Client: What is the target, and where does the antibody sit?

Consultant: It is an Imm33 domain-containing immunity protein from Pseudomonadota, or possibly one domain of it. The site combines a largely nonpolar loop with neighbouring helices.

Client: Here is the target: MTKKFFLSADQIAPIFPDLGGCLATDRIVVDGQRVGYMYRTKPIRPEDSGWRFFAGDEDEAYMAVQSHHDVYQVNTILNYDPSILPFIDAEIGSKFERDEEGDFVLLDEEA

And the starting antibody Fv: VH: QVQLQQSGPRLVRPSQTLSLTCAISGDSLGADLDILSWIRQSPSRGLEWLGRTFAKVPGKNYYAVSVKSRITVNPDTSRNQFTLQLNSVTPEDTALYYCARFVFGIGSGEINYYWGQGTLVTVSS VL: QSALTQPASVSGSPGQSITISCTGTSSELGDRSYVSWYQQHPDKAPKVLLYDGRPASSGVSSRFSGSKSGNTASLTISGLQAEDQADYHCSSTESIDNTVFGGGTKLTVL

Predicted complex (target, then binder):
Amino acid sequence: MTKKFFLSADQIAPIFPDLGGCLATDRIVVDGQRVGYMYRTKPIRPEDSGWRFFAGDEDEAYMAVQSHHDVYQVNTILNYDPSILPFIDAEIGSKFERDEEGDFVLLDEEA
Amino acid sequence: QVQLQQSGPRLVRPSQTLSLTCAISGDSLGADLDILSWIRQSPSRGLEWLGRTFAKVPGKNYYAVSVKSRITVNPDTSRNQFTLQLNSVTPEDTALYYCARFVFGIGSGEINYYWGQGTLVTVSS
Amino acid sequence: QSALTQPASVSGSPGQSITISCTGTSSELGDRSYVSWYQQHPDKAPKVLLYDGRPASSGVSSRFSGSKSGNTASLTISGLQAEDQADYHCSSTESIDNTVFGGGTKLTVL
Repeated sequence: MTKKFFLSADQIAPIFPDLGGCLATDRIVVDGQRVGYMYRTKPIRPEDSGWRFFAGDEDEAYMAVQSHHDVYQVNTILNYDPSILPFIDAEIGSKFERDEEGDFVLLDEEA
Repeated sequence: QVQLQQSGPRLVRPSQTLSLTCAISGDSLGADLDILSWIRQSPSRGLEWLGRTFAKVPGKNYYAVSVKSRITVNPDTSRNQFTLQLNSVTPEDTALYYCARFVFGIGSGEINYYWGQGTLVTVSS
Repeated sequence: QSALTQPASVSGSPGQSITISCTGTSSELGDRSYVSWYQQHPDKAPKVLLYDGRPASSGVSSRFSGSKSGNTASLTISGLQAEDQADYHCSSTESIDNTVFGGGTKLTVL
């Protein structure tokens, strides 16, 4: 079954097309939700930025469906949510969620 | 009808700090993607990108290597403007200084670029 | 000294096509960068024409097109008109933290 993306190809601008690949959920690219949680892990290949993007409301049952995630260019997700751009150079291991004002804050795992 | 209006001194003495202001009219600063930049132009170097910042994330700055030890770019969304400070200037900093604004609307498929008209700054003793 | 190399000047007659080159090293202009082109008339700020080979806005004439091959980007202007007489600048952005410009090219329409 072919996904119907929230943005069509002509709505995707090359904001920063050289940022590499990422994973994102259908909450973003199909449902049009903004990014609510994101983290950067070690790249699994040279083209992988290490970024993983979520709307933040994905429960365990949603995440268990393999087709609810896919590989995209970071530039594609940037078109869905431009507010991720200031954080895109964060170090591997960084995790972010939005605060009550809707601004991304870095999560403290351990001191 | 977005316009960028530049202001600041046109003559600065060597070793002093060059300070310029860019005010935005016809729109408000603070869109989710709102990148604020300074570029200068001189006969010997042509166009030279100096740095950029994000209107919504003050302190997240990217500066050209050639000036990164001397430059600060600050947004001020409450006054709908942003500033350039360049410390310890020399005559080689004499140039026409431009502010620029890069704004993206989700789903538009295009990017809006706005430039100020330029401010010629002479650094001379 | 500009980071990218452009010819200092080019000329053409009305109705002709011309190409302006922009060359850098692989670190300045390579596979992981994108190129923008600017038009600048005398005493005016630069105006962005192309980003990553695409028109920057719907107001940019289709007579302007861009390409990139290896470490060289090219701006092509077809159907030259008198108002195309201006300076043209290329820039290359590699990552979000660095942008470099070419030295500029003066286009004369004869």

How should I read the comparisons?

Consultant: All structures and effects on binding are a prediction model's presumably sensible estimates, and none is measured. H: and L: mark the heavy and light chains, each numbered sequentially, and unprefixed residues are the target's. Each round is compared with the working design, the best so far.

Client: What does L:R32->Y do in CDR-L1?

Consultant: Predicted affinity decreases sharply. The arginine only grazes D18 and P46, yet with tyrosine the antibody cannot be placed reliably. Such faint contacts do not explain the drop.

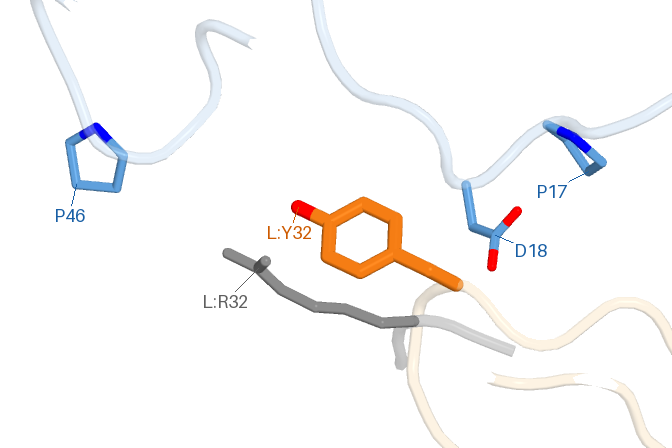
L:R32->Y on the earlier pose near P17, D18 and P46, with the old side chain gray, the new one orange and target residues blue. The close-ups each come from a single predicted structure, whose polar contacts are dashed; the discussion ignores those that don't recur across predictions.

Client: And next door, L:S33->Y?

Consultant: It ranks about the same, so serine stays. A glancing contact with D18 becomes a hydrogen bond from the tyrosine's backbone, but L:Y34 loses its packing against F16, perhaps cancelling the gain.

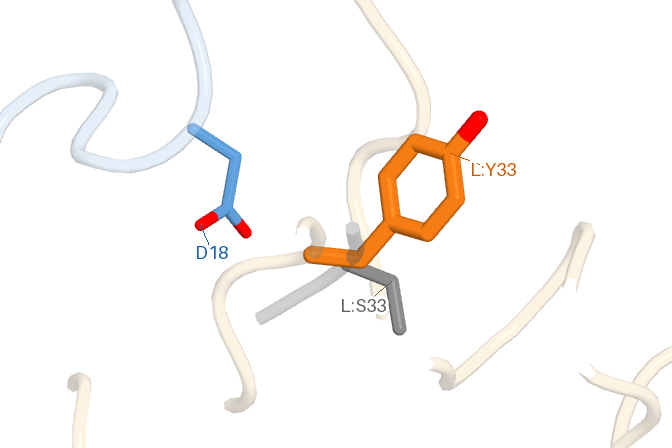
L:S33->Y beside D18.

Client: What about L:I96->L in CDR-L3?

Consultant: Predicted affinity increases, and this becomes the working design. Isoleucine touches F16, L85 and I88, whereas leucine keeps only F16, and H:L33 also leaves I15. Moving the side chain's branch away from the backbone may ease the fit beside F16.

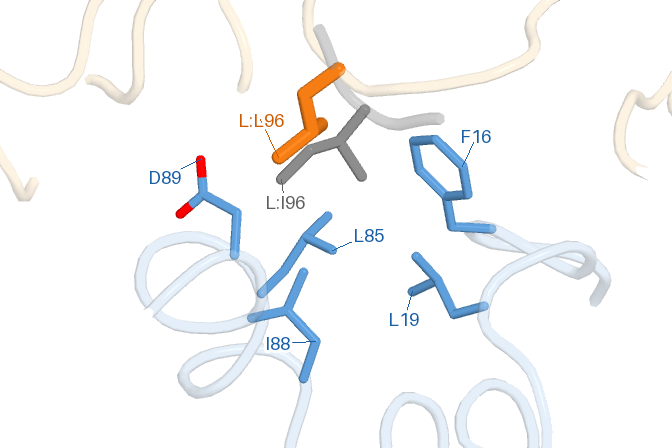
L:I96->L among F16, L19, L85, I88 and D89.

Client: How does H:F104->E/L:Y51->E fare?

Consultant: It scores far below the working design. H:F104 in CDR-H3 lies against A13, I15, N79 and P82, while framework L:Y51 covers P14 and I15 and hydrogen-bonds to the I15 backbone. With the glutamates, no dependable pose emerges. Burying charge on this mostly nonpolar surface is probably costly, though neither replacement is isolated.

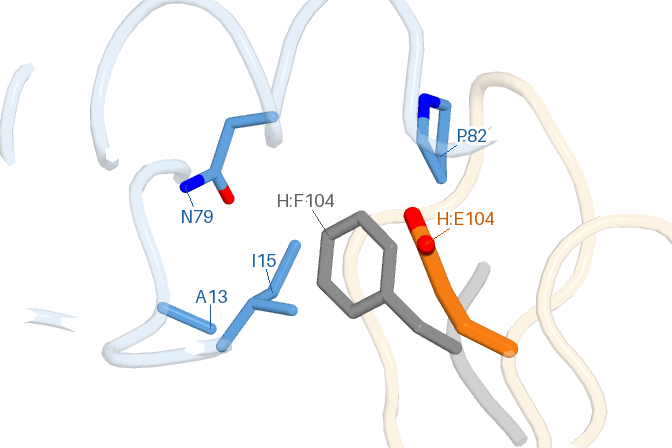
H:F104->E on the earlier pose, with A13, I15, N79 and P82.

Client: What happens with L:E94->H in CDR-L3?

Consultant: Predicted affinity is essentially unchanged, and glutamate stays. It only brushes F16 and D18, and histidine makes no lasting contact.

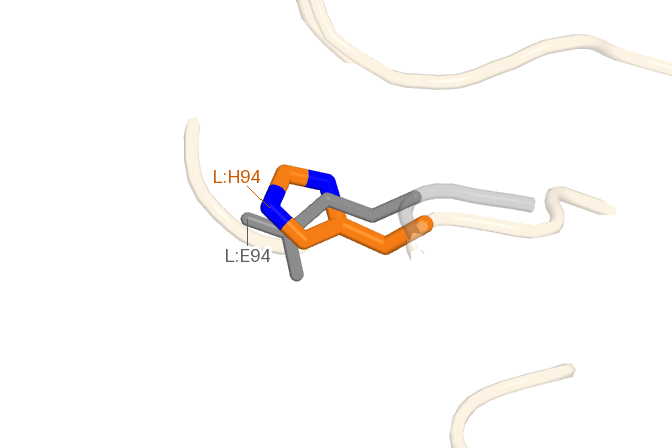
L:E94->H, with no target residue near enough to draw.

Client: And L:E94->F?

Consultant: The predicted effect is again neutral, so it is not kept. Phenylalanine just skims F16, while L:D52 comes near the similarly charged D18. This position seems too peripheral to matter much.

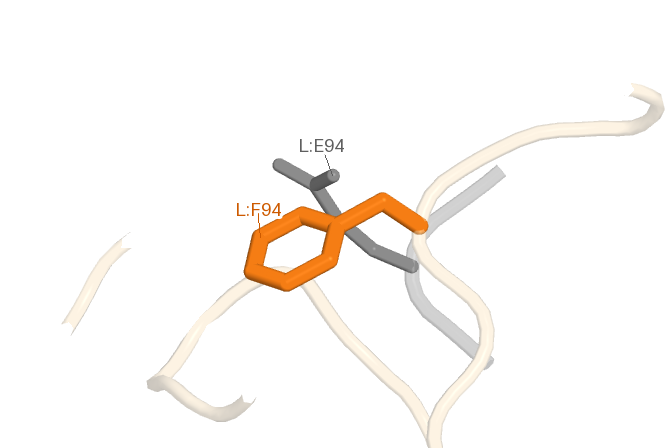
L:E94->F, with no target residue in drawing range.

Client: What does H:G59->S/L:R32->S give?

Consultant: A better predicted binder, and both serines carry forward. H:59 in CDR-H2 has no stable target contact before or after. L:S32 still grazes D18 but no longer P46, and L:D52 ends up near D18. These contacts do not explain the gain. Serine might steady the heavy loop or remove needless bulk from the light one, but the round cannot separate them.

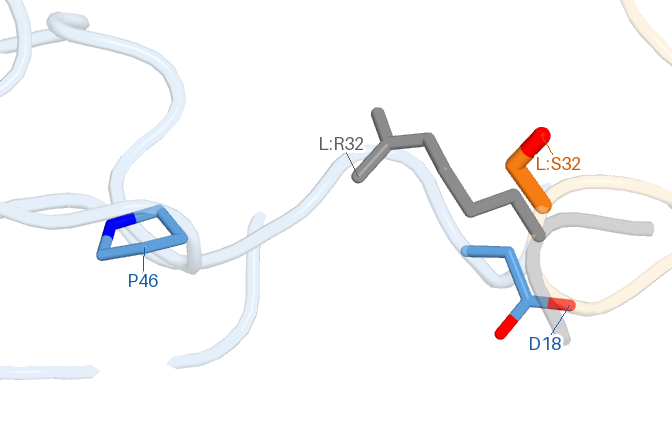
L:R32->S near D18 and P46.

Client: How about H:V57->Y/L:L96->R?

Consultant: It ranks far worse. H:V57 in CDR-H2 rests on P86 and F87, and L:L96 on F16, but the variant has no trustworthy pose. A bulky ring at one nonpolar contact or a charge at the other could be responsible.

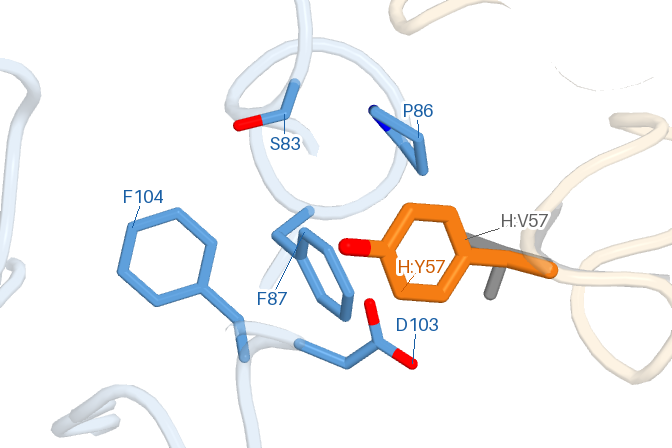
H:V57->Y with the target's S83, P86, F87, D103 and F104.

Client: And H:V57->K/H:I106->Q?

Consultant: The predicted effect is strongly negative. Lysine gives up P86 and F87 and hardly reaches D103, although H:P58 now meets F87. In CDR-H3, glutamine trades P82 for packing and a hydrogen bond at Y80. H:K60 also leaves P86, and H:G109 loses its backbone bond with Q11. The new polar contact apparently cannot repay these losses.

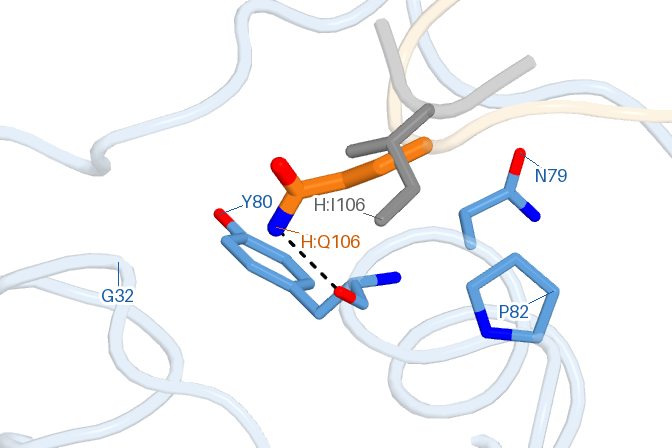
H:I106->Q with the target's G32, N79, Y80 and P82.

Client: What about H:V57->K/L:S32->Y?

Consultant: This is a much poorer predicted binder. Valine's packing on P86 and F87 and serine's light touch on D18 give way to an uncertain pose. Both new residues appear in earlier poor variants, so either could contribute.

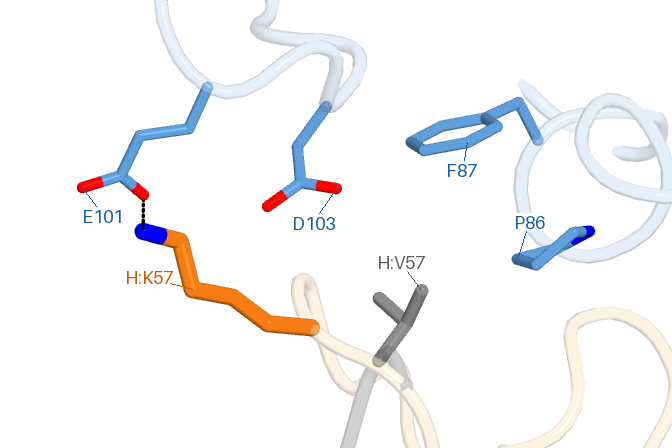
H:V57->K near P86, F87, E101 and D103.

Client: What does H:G107->Q do in CDR-H3?

Consultant: Predicted affinity decreases greatly. The glycine's backbone hydrogen-bonds to Q11, whereas glutamine holds no steady contact. The H:G109 bond to Q11 goes too, as do H:L33 on L85 and H:V57 on F87, although H:I111 gains A13, P14 and I15. Glycine probably permits a loop shape that a side chain disrupts.

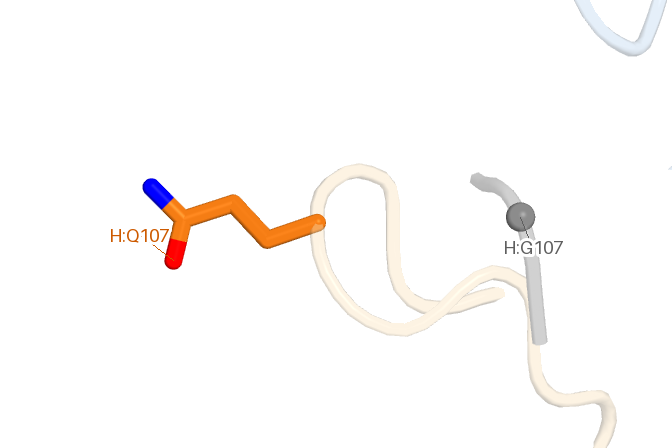
H:G107->Q, with the old binder laid onto the new pose and no target residue close enough to draw.

Client: How does H:F54->W/L:S95->D compare?

Consultant: It scores far below the working design. H:F54 in CDR-H2 sits against L85 and P86, while L:S95 in CDR-L3 merely brushes F16. The pair leaves no convincing pose. Tryptophan may be too large, or aspartate unwelcome near F16.

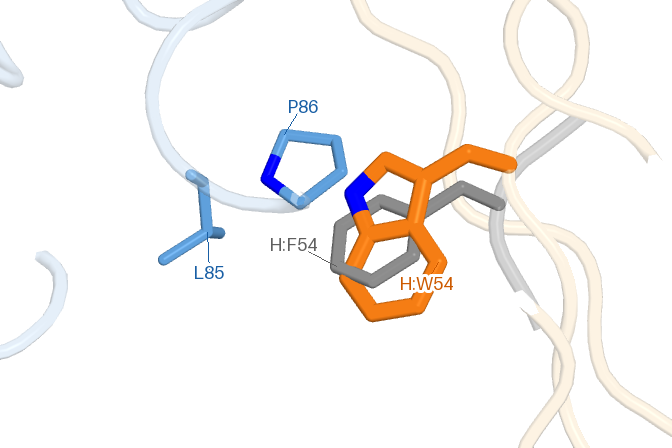
H:F54->W beside L85 and P86.

Client: And L:L96->F?

Consultant: It ranks worse, so leucine stays. Phenylalanine keeps F16 and adds L85, I88 and D89. Isoleucine also reaches L85 and I88 and also trails leucine, suggesting that fit matters more here than wider contact.

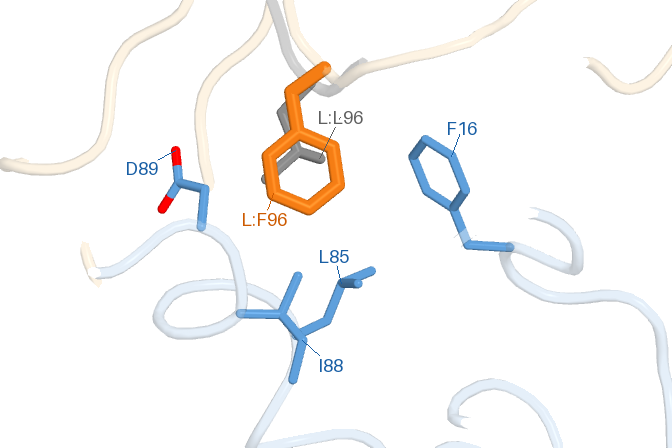
L:L96->F among F16, L85, I88 and D89.

Client: What about H:D32->M in CDR-H1?

Consultant: The predicted effect is large and negative. Aspartate lies against S83, and with methionine the complex has no reliable arrangement. A short, charged side chain may suit this polar spot better than a long, greasy one.

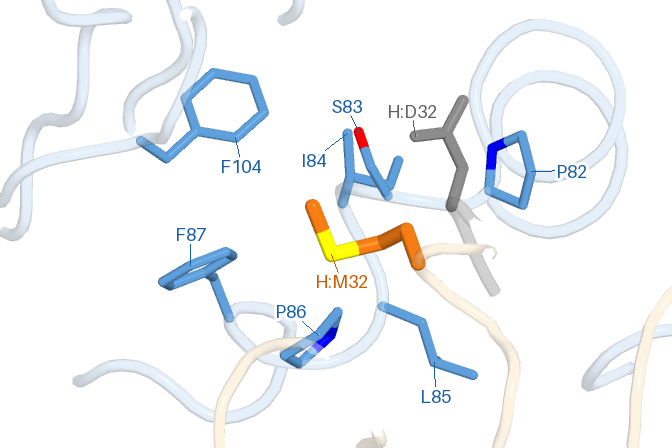
H:D32->M on the earlier pose, near P82, S83, I84, L85, P86 and F87.

Client: What does L:Y34->F do in CDR-L1?

Consultant: It scores above the working design and takes its place. Both rings pack against F16 and P17, so the contacts alone do not explain it. Plausibly, tyrosine's hydroxyl pays a price for leaving water beside these nonpolar residues.

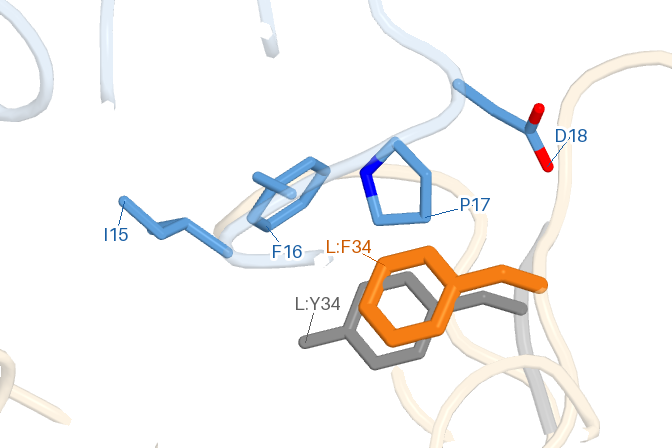
L:Y34->F with I15, F16, P17 and D18.

Client: And H:V57->K/L:F34->Y?

Consultant: Predicted affinity decreases steeply. Valine's contacts with P86 and F87, and phenylalanine's with F16 and P17, give way to an unsettled pose. Tyrosine alone would simply restore the previous working design, which holds its pose, so that loss points to lysine.

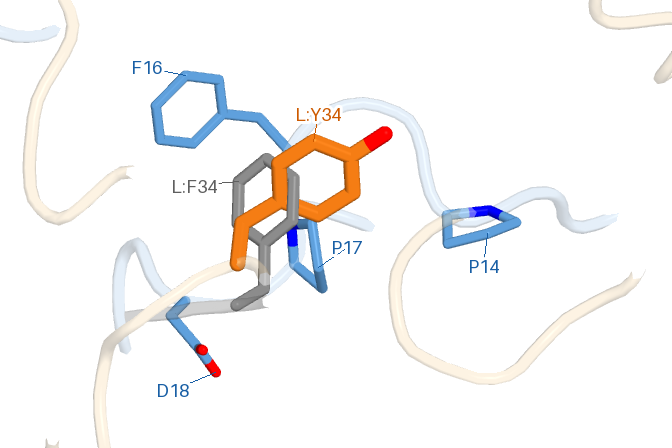
L:F34->Y on the earlier pose, with P14, F16, P17 and D18.

Client: Which design ranks best overall?

Consultant: The one carrying H:G59->S/L:R32->S/L:Y34->F/L:I96->L, a far better predicted binder than the start, with a confidently modelled interface. Its sequence is: VH: QVQLQQSGPRLVRPSQTLSLTCAISGDSLGADLDILSWIRQSPSRGLEWLGRTFAKVPSKNYYAVSVKSRITVNPDTSRNQFTLQLNSVTPEDTALYYCARFVFGIGSGEINYYWGQGTLVTVSS VL: QSALTQPASVSGSPGQSITISCTGTSSELGDSSFVSWYQQHPDKAPKVLLYDGRPASSGVSSRFSGSKSGNTASLTISGLQAEDQADYHCSSTESLDNTVFGGGTKLTVL

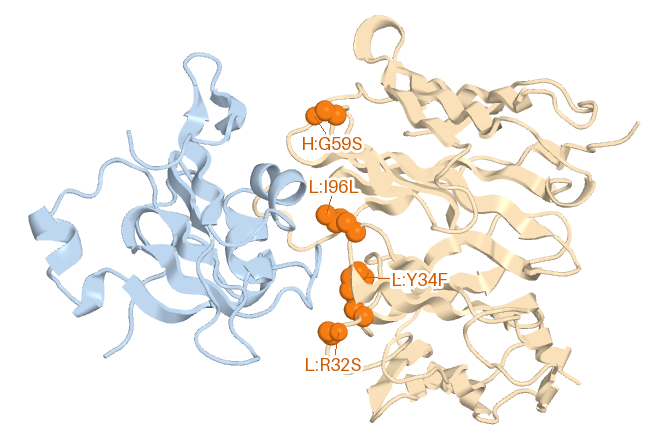
The final complex, with the target pale blue, the binder pale orange and side chains that differ from the start as orange spheres.

Client: So what does this target want from a binder?

Consultant: The predictions favor well-fitted nonpolar side chains on two patches. On the loop from A13 to P17, they prefer phenylalanine at L:34 and leucine at L:96 around F16, with L:Y51 on P14 and H:F102 on I15. H:F104 spans from this loop to the helical patch, where H:L33, H:F54, H:V57 and H:I106 cover P82, L85, P86 and F87.

Around these patches, they favor glycine at H:107, preserving the backbone bonds to Q11, and aspartate at H:32, which forms a salt bridge with R34 in the final model. H:Y62 adds hydrogen bonds to P86 and D89, and the serines at H:59 and L:32 are favored as a pair.

They argue against lysine at H:57, tyrosine at L:32 and phenylalanine at L:96. With less certainty, because those replacements come in pairs, they also discourage charge or extra bulk at the other nonpolar contacts.